# Fitting an antibody to a helical patch on an Acb2/Tad1 protein

The surface this antibody covered was made of two helices and the loop between them. One helix offered arginines and aspartates, the loop a proline among small residues, and the other helix a tyrosine beside more charged side chains. The patch belonged to an Acb2/Tad1 hairpin domain-containing protein from Alphaproteobacteria.

Target sequence: MAEHQGLPVAGYRPQSDDKVALVNRNKEMEERVLRLLDDLAATAAPGVVDQRWYAIGRAHIEQGFMAVNRAIFQPARVALPAEEK

Starting antibody Fv: VH: QVQLQQSGPELVRPGVSVKISCKGSGYDFIDYPIHWVKQSHAKSLEWIGVFRLIYGETNYNQKFKGRATMTVDKSSSTAYMELARLTSEDSAIYYCARITRRGFNSPLKIYWGQGTSVTVSS VL: DIVLTQSPASLAVSLGQRATISCRASESVTYEDYKALNWFQQKPGQPPKLLISAASTLASGVPARFIGSGSGTDFSLNIHPVEEDDTAMYFCQQNYKKPWTFGGGTKLEIK

A model of the two together, with the target as the first chain:
Amino acid sequence: MAEHQGLPVAGYRPQSDDKVALVNRNKEMEERVLRLLDDLAATAAPGVVDQRWYAIGRAHIEQGFMAVNRAIFQPARVALPAEEK
Amino acid sequence: QVQLQQSGPELVRPGVSVKISCKGSGYDFIDYPIHWVKQSHAKSLEWIGVFRLIYGETNYNQKFKGRATMTVDKSSSTAYMELARLTSEDSAIYYCARITRRGFNSPLKIYWGQGTSVTVSS
Amino acid sequence: DIVLTQSPASLAVSLGQRATISCRASESVTYEDYKALNWFQQKPGQPPKLLISAASTLASGVPARFIGSGSGTDFSLNIHPVEEDDTAMYFCQQNYKKPWTFGGGTKLEIK
Repeated sequence: MAEHQGLPVAGYRPQSDDKVALVNRNKEMEERVLRLLDDLAATAAPGVVDQRWYAIGRAHIEQGFMAVNRAIFQPARVALPAEEK
Repeated sequence: QVQLQQSGPELVRPGVSVKISCKGSGYDFIDYPIHWVKQSHAKSLEWIGVFRLIYGETNYNQKFKGRATMTVDKSSSTAYMELARLTSEDSAIYYCARITRRGFNSPLKIYWGQGTSVTVSS
Repeated sequence: DIVLTQSPASLAVSLGQRATISCRASESVTYEDYKALNWFQQKPGQPPKLLISAASTLASGVPARFIGSGSGTDFSLNIHPVEEDDTAMYFCQQNYKKPWTFGGGTKLEIK
């Protein structure tokens, strides 16, 4: 019954099995989408794919999955230490 | 680890067909394209074509179109290349390769099969 | 088809010296900043090994003594210092326009 102490971020809790399963499925789908982008980068002739827009699109896809996974995990805002007057 | 295992050497007569296999292991076979390349003696390499498994699409070098046929058996993770109406000029080593990269700023990553020697003799 | 012409066809270089292999394309293989020219090394009985992609980007595990450069139609592979293990055939290859094509090869020997 001993409590560890490293001061954890306030409100820390392990993620539920249901949330972990949902995020793992999302990560699997993200990997498949990234493999499609990798195939495009490896096989398309130059000029067929604008590399700047490709990089933007790839980043947006990665950021999109980050955001959806954050919506599942629902992290809390941290409390800051109380100020004394 | 990624491996591409090709079928063994073929000794055939002119006019027949040969079908070379390339079995992929150690990765999700259906997510990556397979290229086929011919190398005649110590000559330069020739690109035969690519089978893009993600799209189910093929692109052939026009030089081989109509004689080369690329197919895939997804359940066995095996790609095939069949070359018809063989002549002595088709005697060569044939390679399969998995070619990919993580975006345009990353180096290509290539895994080659060990090669299949085809000898066409009269 | 884009024709790649390598020179020289064969090259003998003393250990520790510099080897330079040229590859000229029949038309530009550069689109904006992207240089669609690759270099391969091939030893007898082995499949080709990628050394450099996109003219100058080193493949994983390839030593920094292999240096690719060039743009447009003129490219070179520079090896310095040359080591015994560098005895091989070297090929340039373009993936700018299908069909993808290869140079005729350069045989490098160490004296």

All structures and binding outcomes here were computed, and none was measured in the lab. Residues are numbered sequentially along each chain, not by an antibody scheme.

At the start, heavy-chain Asp28 and Asp31 formed salt bridges with the target's arginines, and heavy-chain Arg52 formed one with target Asp39. Heavy-chain Phe104 lay against target Ala41, Val49, Gln51 and Tyr54, while light-chain tyrosines gathered around target Pro46.

## Mutant 1

Heavy-chain Y55W and F104L probably left the antibody binding less tightly, according to the prediction. Tyr55 had only grazed target Leu36 and Asp39, whereas Phe104 had nestled among target Ala41, Val49, Gln51 and Tyr54. The mutant could not be placed reliably. Leucine may have filled that site less well than a flat ring, though the tryptophan could also have been responsible. The starting design stayed.

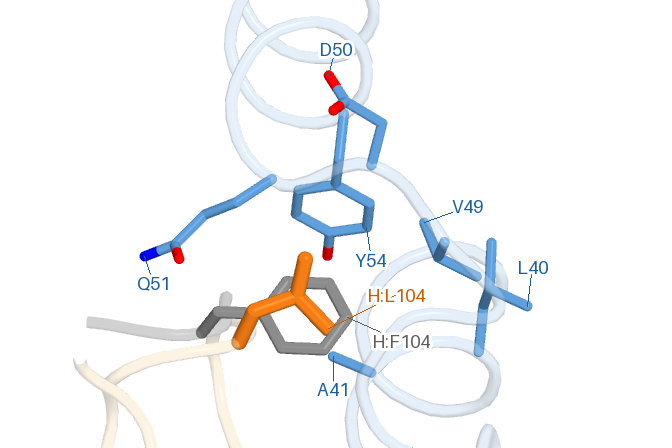
Heavy-chain F104L near target Ala41, Val49, Gln51 and Tyr54, with the old side chain gray, the new one orange and target residues blue. The close-ups each come from a single predicted structure, whose polar contacts are dashed; the text counts only contacts that most of the models share.

## Mutant 2

Heavy-chain Y27W and G103L were assessed with light-chain A36Y, and the mutant was predicted to outperform the starting design. Leu103 packed against target Tyr54 and Ala55, where glycine had offered little, and Tyr36 turned a faint touch on target Pro46 into packing. Trp27 merely brushed target Arg35.

Elsewhere, heavy-chain Asp28 switched its salt bridge from target Arg35 to Arg32, and heavy-chain Tyr32 moved its hydrogen bond from target Arg35 to Asp38. Covering more nonpolar surface plausibly helped, but no single mutation could be credited. All three were carried forward.

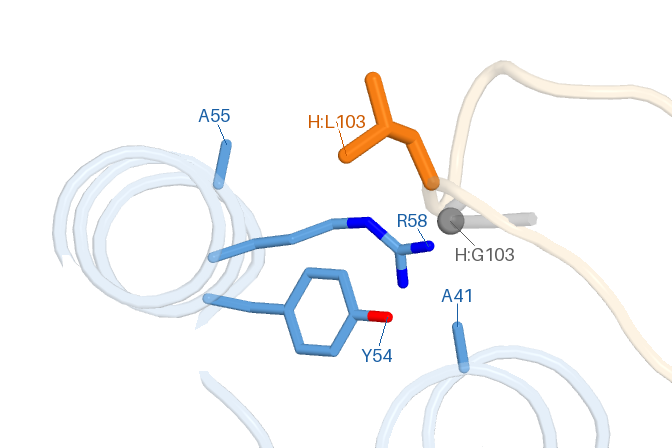
Heavy-chain G103L with target Ala41, Tyr54, Ala55 and Arg58.

## Mutant 3

Predicted binding after heavy-chain Y32F, P33R and R101K plus light-chain Y31L was far weaker than for the best design so far. No dependable pose emerged, and the set was dropped. Phenylalanine lacked the hydroxyl of Tyr32, which had hydrogen-bonded to target Asp38, and a long arginine may not have fitted where Pro33 met target Asp39.

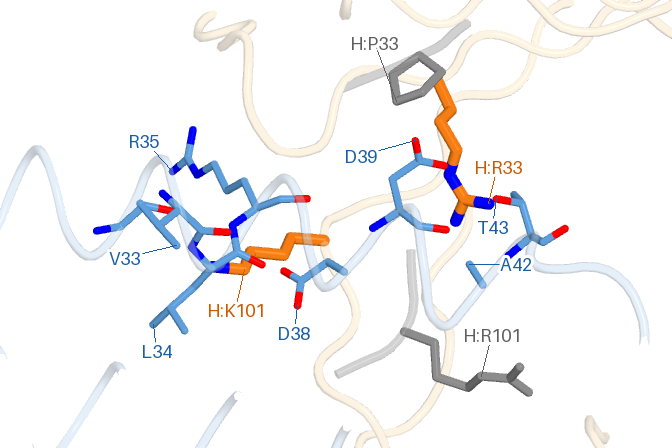
Heavy-chain R101K and P33R, overlaid on the earlier pose, near target Arg35, Asp38, Asp39 and Ala42.

## Mutant 4

The antibody was altered by heavy-chain P33Y, T100V and R102M and light-chain Y31V. Its predicted grip loosened greatly, so none was kept. Pro33 and Thr100 had rested on target Asp39 and Asp38, and Arg102 had paired with target Glu62. The new contacts were uncertain, but more hydrophobic bulk may have suited these acidic residues poorly.

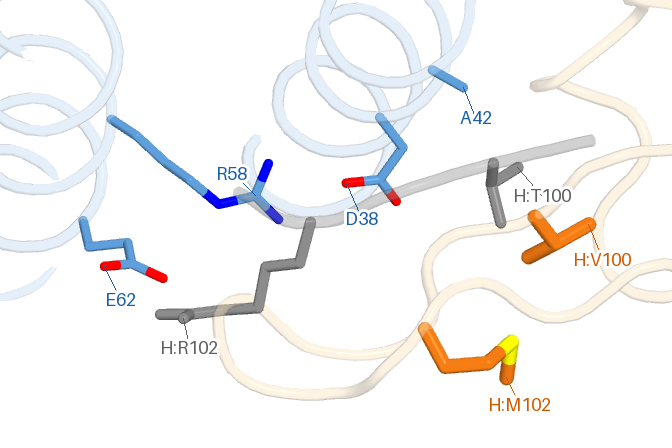
Heavy-chain R102M and T100V, overlaid on the earlier pose, with target Asp38, Ala42, Arg58 and Glu62.

## Mutant 5

With heavy-chain I54V and R101W, the antibody was predicted to hold the target far less firmly. Ile54 had touched target Leu36. Arg101 had lain across target Ala41 and Ala42, hydrogen-bonding to the target backbone at Asp38 and Ala41. A rigid tryptophan might not have followed that slender path, though no trustworthy pose was available to check. Both mutations were discarded.

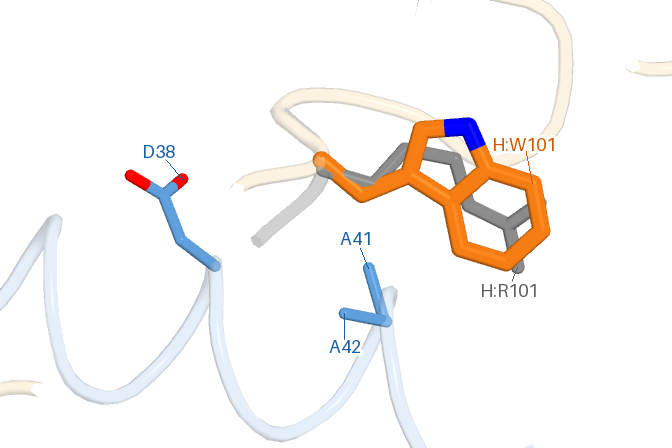
Heavy-chain R101W with target Asp38, Ala41 and Ala42.

## Mutant 6

Heavy-chain D31Q and Y32D probably left the modelled antibody binding much less tightly. The first removed the charge that had paired with target Arg32 and Arg35, and the second removed a ring lying against target Arg35. Moving the acid one position along apparently did not compensate. The mutant had no clear pose and was set aside.

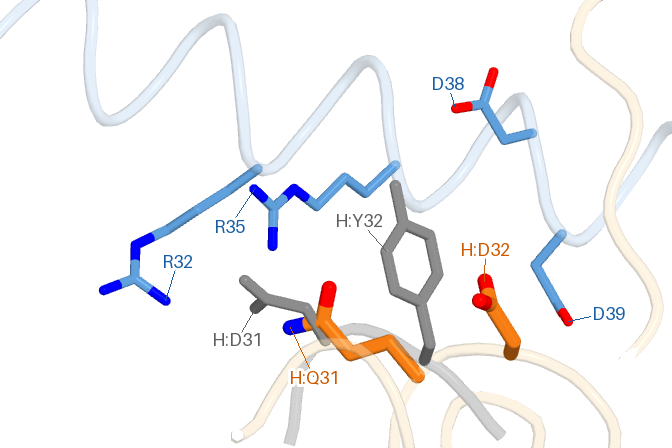
Heavy-chain D31Q and Y32D with target Arg32, Arg35, Asp38 and Asp39.

## Mutant 7

When heavy-chain D31Y and R52L were assessed, predicted binding fell far below that of the best design so far. Asp31 had paired with target Arg32 and Arg35, while Arg52 had paired with target Asp39 and hydrogen-bonded to target Thr43. Neither replacement could form a salt bridge, a plausible reason why no convincing complex appeared. Neither was retained.

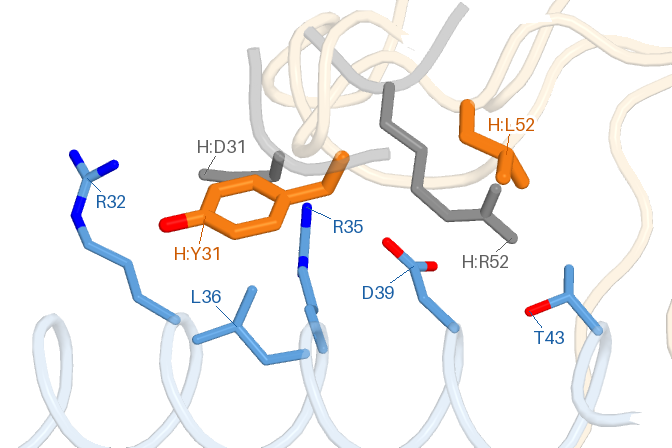
Heavy-chain D31Y and R52L with target Arg32, Arg35, Asp39 and Thr43.

## Mutant 8

Computed binding after heavy-chain P33D, R52H and Y55S plus light-chain Y96L was much weaker. The pose was unresolved, and the mutations were dropped. Both Pro33 and Arg52 had contacted target Asp39, so adding an acid while swapping arginine for a mostly neutral histidine may have turned attraction into repulsion. Y96L also took a ring away from target Pro46.

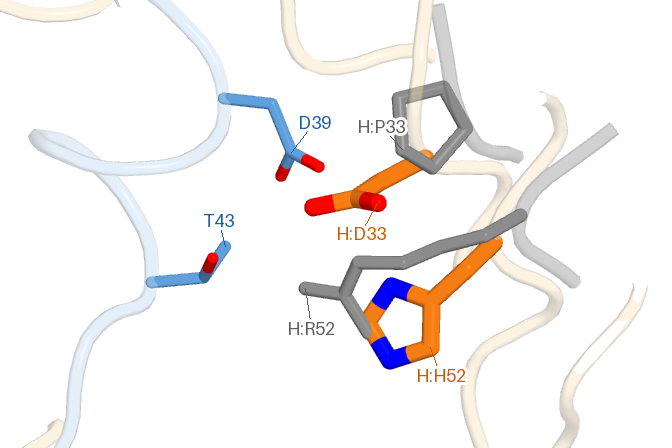
Heavy-chain R52H and P33D, overlaid on the earlier pose, with target Asp39 and Thr43.

## Mutant 9

The antibody was changed by heavy-chain R52W and F104L and light-chain Y36Q. Its modelled grip loosened sharply. Gone were the charge facing target Asp39, the ring beside target Val49 and Tyr54, and a ring on target Pro46. Any of these losses could have mattered, and no reliable pose distinguished them. The best design so far stood.

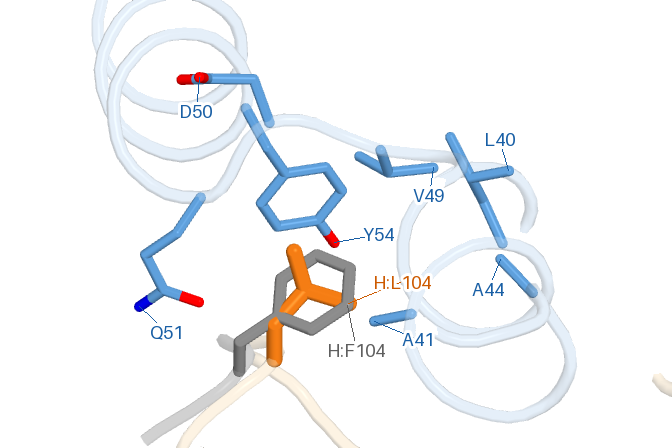
Heavy-chain F104L with target Ala41, Ala44, Val49, Gln51 and Tyr54.

## Mutant 10

With heavy-chain P33R, R101W and R102E and light-chain W100N, the antibody was expected to hold the target much less firmly. R102E reversed a charge that had paired with target Glu62, and W100N removed a large ring from target Thr43. The other two mutations had already appeared in unsuccessful mutants. This one could not be positioned with confidence either, and was abandoned.

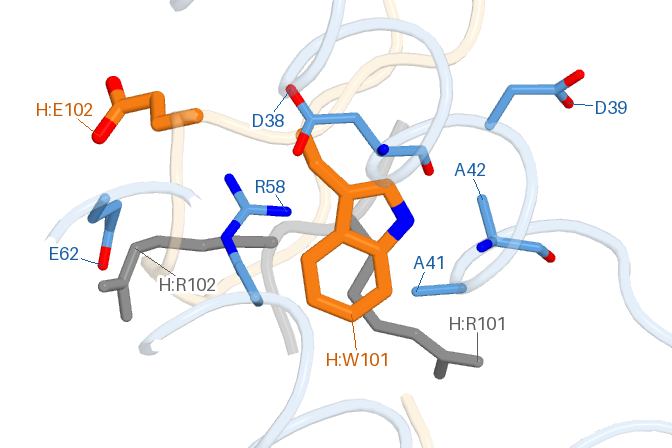
Heavy-chain R101W and R102E, overlaid on the earlier pose, near target Asp38, Ala41, Arg58 and Glu62.

## Mutant 11

Heavy-chain D31N, L53R and R102K with light-chain Y34F probably left the modelled antibody binding more tightly. Lys102 kept the backbone hydrogen bonds to target Tyr54 and Arg58 and still packed against the latter. It lost the salt bridge to target Glu62, but also the close approach of its positive charge to target Arg58, which may have eased repulsion.

Asn31 gave up the salt bridges to target Arg32 and Arg35, suggesting that they were dispensable here. Arg53 made no lasting contact, and Phe34 only skimmed target Gln51. Heavy-chain Tyr55 took over from Ile54 against target Leu36. All four mutations were carried forward.

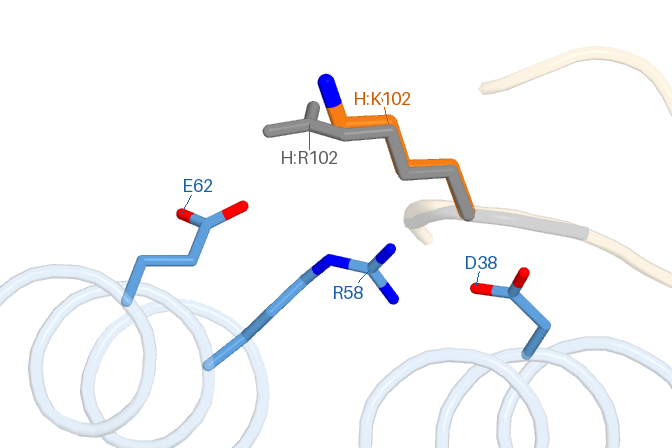
Heavy-chain R102K with target Asp38, Arg58 and Glu62.

## Mutant 12

Heavy-chain Y32Q and L108F were assessed with light-chain Y36S, and the mutant was predicted to underperform the best design so far. Gln32 still lay against target Arg35 and added a hydrogen bond to it, while Phe108 stayed on target Ala42. Ser36, however, scarcely reached target Pro46.

Heavy-chain Thr100 and Arg101 also lost contacts with target Asp38, and heavy-chain Leu103 left target Ala55. These losses seemingly outweighed the gains, and the set was not kept.

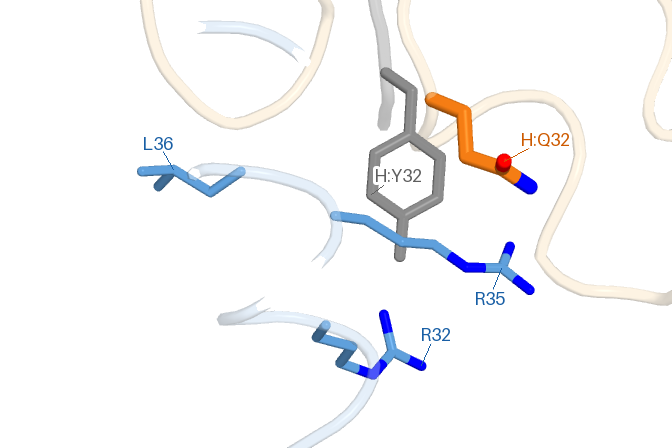
Heavy-chain Y32Q with target Arg32, Arg35 and Leu36.

## Mutant 13

Predicted binding after heavy-chain D28T, R98I and R101P plus light-chain Y36R was far weaker. Removing Arg98 from beside target Arg35 might have relieved repulsion. However, proline has a restricted backbone with no amide hydrogen, and it replaced a residue bonded backbone to backbone with target Asp38. Target Pro46 also lost an aromatic partner. The mutant lacked a credible pose and was discarded.

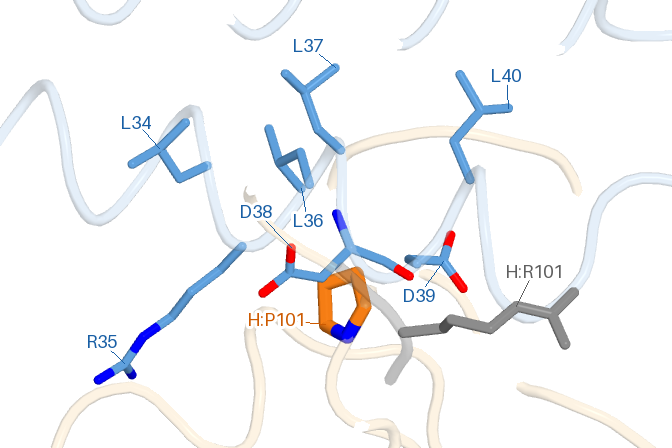
Heavy-chain R101P, overlaid on the earlier pose, along target Leu34 to Leu40.

## Mutant 14

The antibody was altered by heavy-chain W27F, L103I and F104N. Its computed grip became much looser, and none was adopted. Trp27 had only brushed target Glu28 and Arg32, but the other two had packed around target Tyr54. A small, polar asparagine seemed ill suited to that largely nonpolar site, and isoleucine's different branching may have added to the cost. The new arrangement remained uncertain.

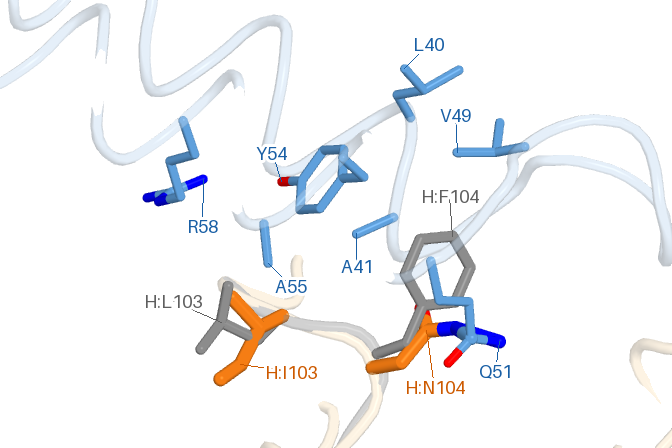
Heavy-chain F104N and L103I with target Ala41, Val49, Tyr54 and Ala55.

## Mutant 15

With heavy-chain I30T and N105D, the antibody was predicted to hold the target more firmly. Neither position made steady contact before or after, although heavy-chain Asp28 gained a backbone hydrogen bond to target Arg35. The mutated residues' own contacts did not explain the result, and an effect on loop shape was only a possibility. Both were carried forward.

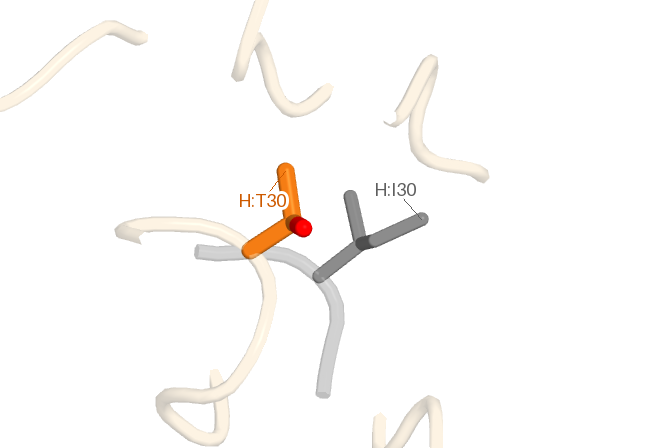
Heavy-chain I30T, with no target residue close enough to be drawn.

## Mutant 16

Heavy-chain W27Y, R52H and R101N probably left the antibody binding far less tightly, going by the prediction. By this point, Trp27 had settled against target Glu28 and Arg32. Tyrosine offered a smaller ring, and the two shortened side chains may no longer have reached target Asp39, Ala41 and Thr43. No reliable pose resulted, and the mutations were dropped.

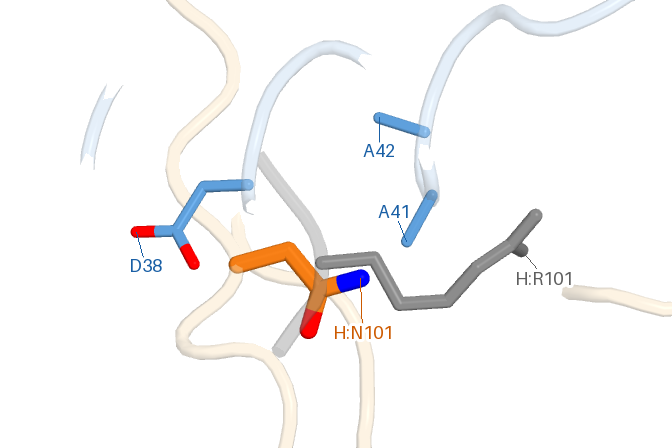
Heavy-chain R101N, overlaid on the earlier pose, with target Asp38, Ala41 and Ala42.

## Mutant 17

Heavy-chain N31G and Y32R were assessed with light-chain F34V, and predicted binding fell far short of the best design so far. Gly31 and Val34 made little or no contact, much like their predecessors. Arg32 gained a salt bridge to target Asp39, but sat close to the like charge of target Arg35.

Meanwhile, heavy-chain Arg52 lost its own bridge to target Asp39, and heavy-chain Asp28 lost its backbone bond to target Arg35. The new arginine seemed to displace an existing partner while adding repulsion. The set was rejected.

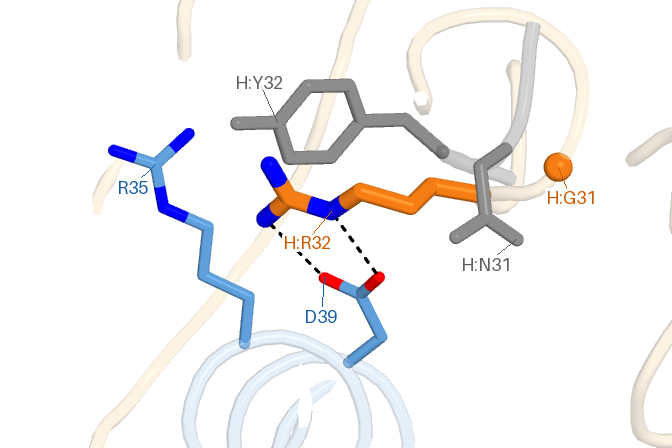
Heavy-chain Y32R and N31G with target Arg35 and Asp39, the earlier antibody overlaid on the new pose.

## What the target wanted from a binder

Mutant 15 was the best design overall, predicted to bind far better than the start, with moderate confidence in its interface. It carried heavy-chain Y27W, I30T, D31N, L53R, R102K, G103L and N105D, plus light-chain Y34F and A36Y.

Final antibody Fv: VH: QVQLQQSGPELVRPGVSVKISCKGSGWDFTNYPIHWVKQSHAKSLEWIGVFRRIYGETNYNQKFKGRATMTVDKSSSTAYMELARLTSEDSAIYYCARITRKLFDSPLKIYWGQGTSVTVSS VL: DIVLTQSPASLAVSLGQRATISCRASESVTYEDFKYLNWFQQKPGQPPKLLISAASTLASGVPARFIGSGSGTDFSLNIHPVEEDDTAMYFCQQNYKKPWTFGGGTKLEIK

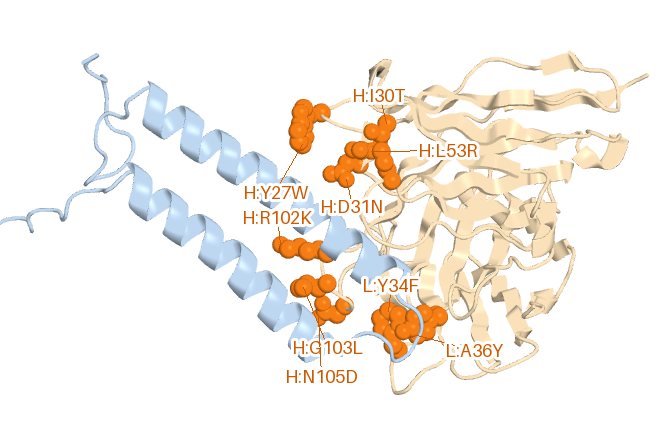
The final complex, with the target pale blue, the antibody pale orange and side chains that differ from the start as orange spheres.

Because mutations always came in groups, the preferences at each position are inferences. The predictions favored nonpolar packing around target Tyr54, from a leucine at heavy-chain 103 and an aromatic ring at heavy-chain 104. They also favored rings around target Pro46, supplied by light-chain Tyr31, Tyr36 and Tyr96.

Along target Asp38 to Thr43, they favored heavy-chain Arg52 for its salt bridge, Arg101 for its packing and bonds to the target backbone, and a compact Pro33. Every mutant that replaced one of these fared far worse. Near target Arg32 and Arg35, the preferred design used the rings of heavy-chain Trp27 and Tyr32 and the acid of Asp28, while heavy-chain 31 could be neutral. Beside target Arg58, it used lysine at heavy-chain 102.

The predictions argued against trading the well-packed rings for smaller or polar side chains, placing an acid beside target Asp39, or crowding target Arg35 with another positive charge, even one that brought a salt bridge of its own.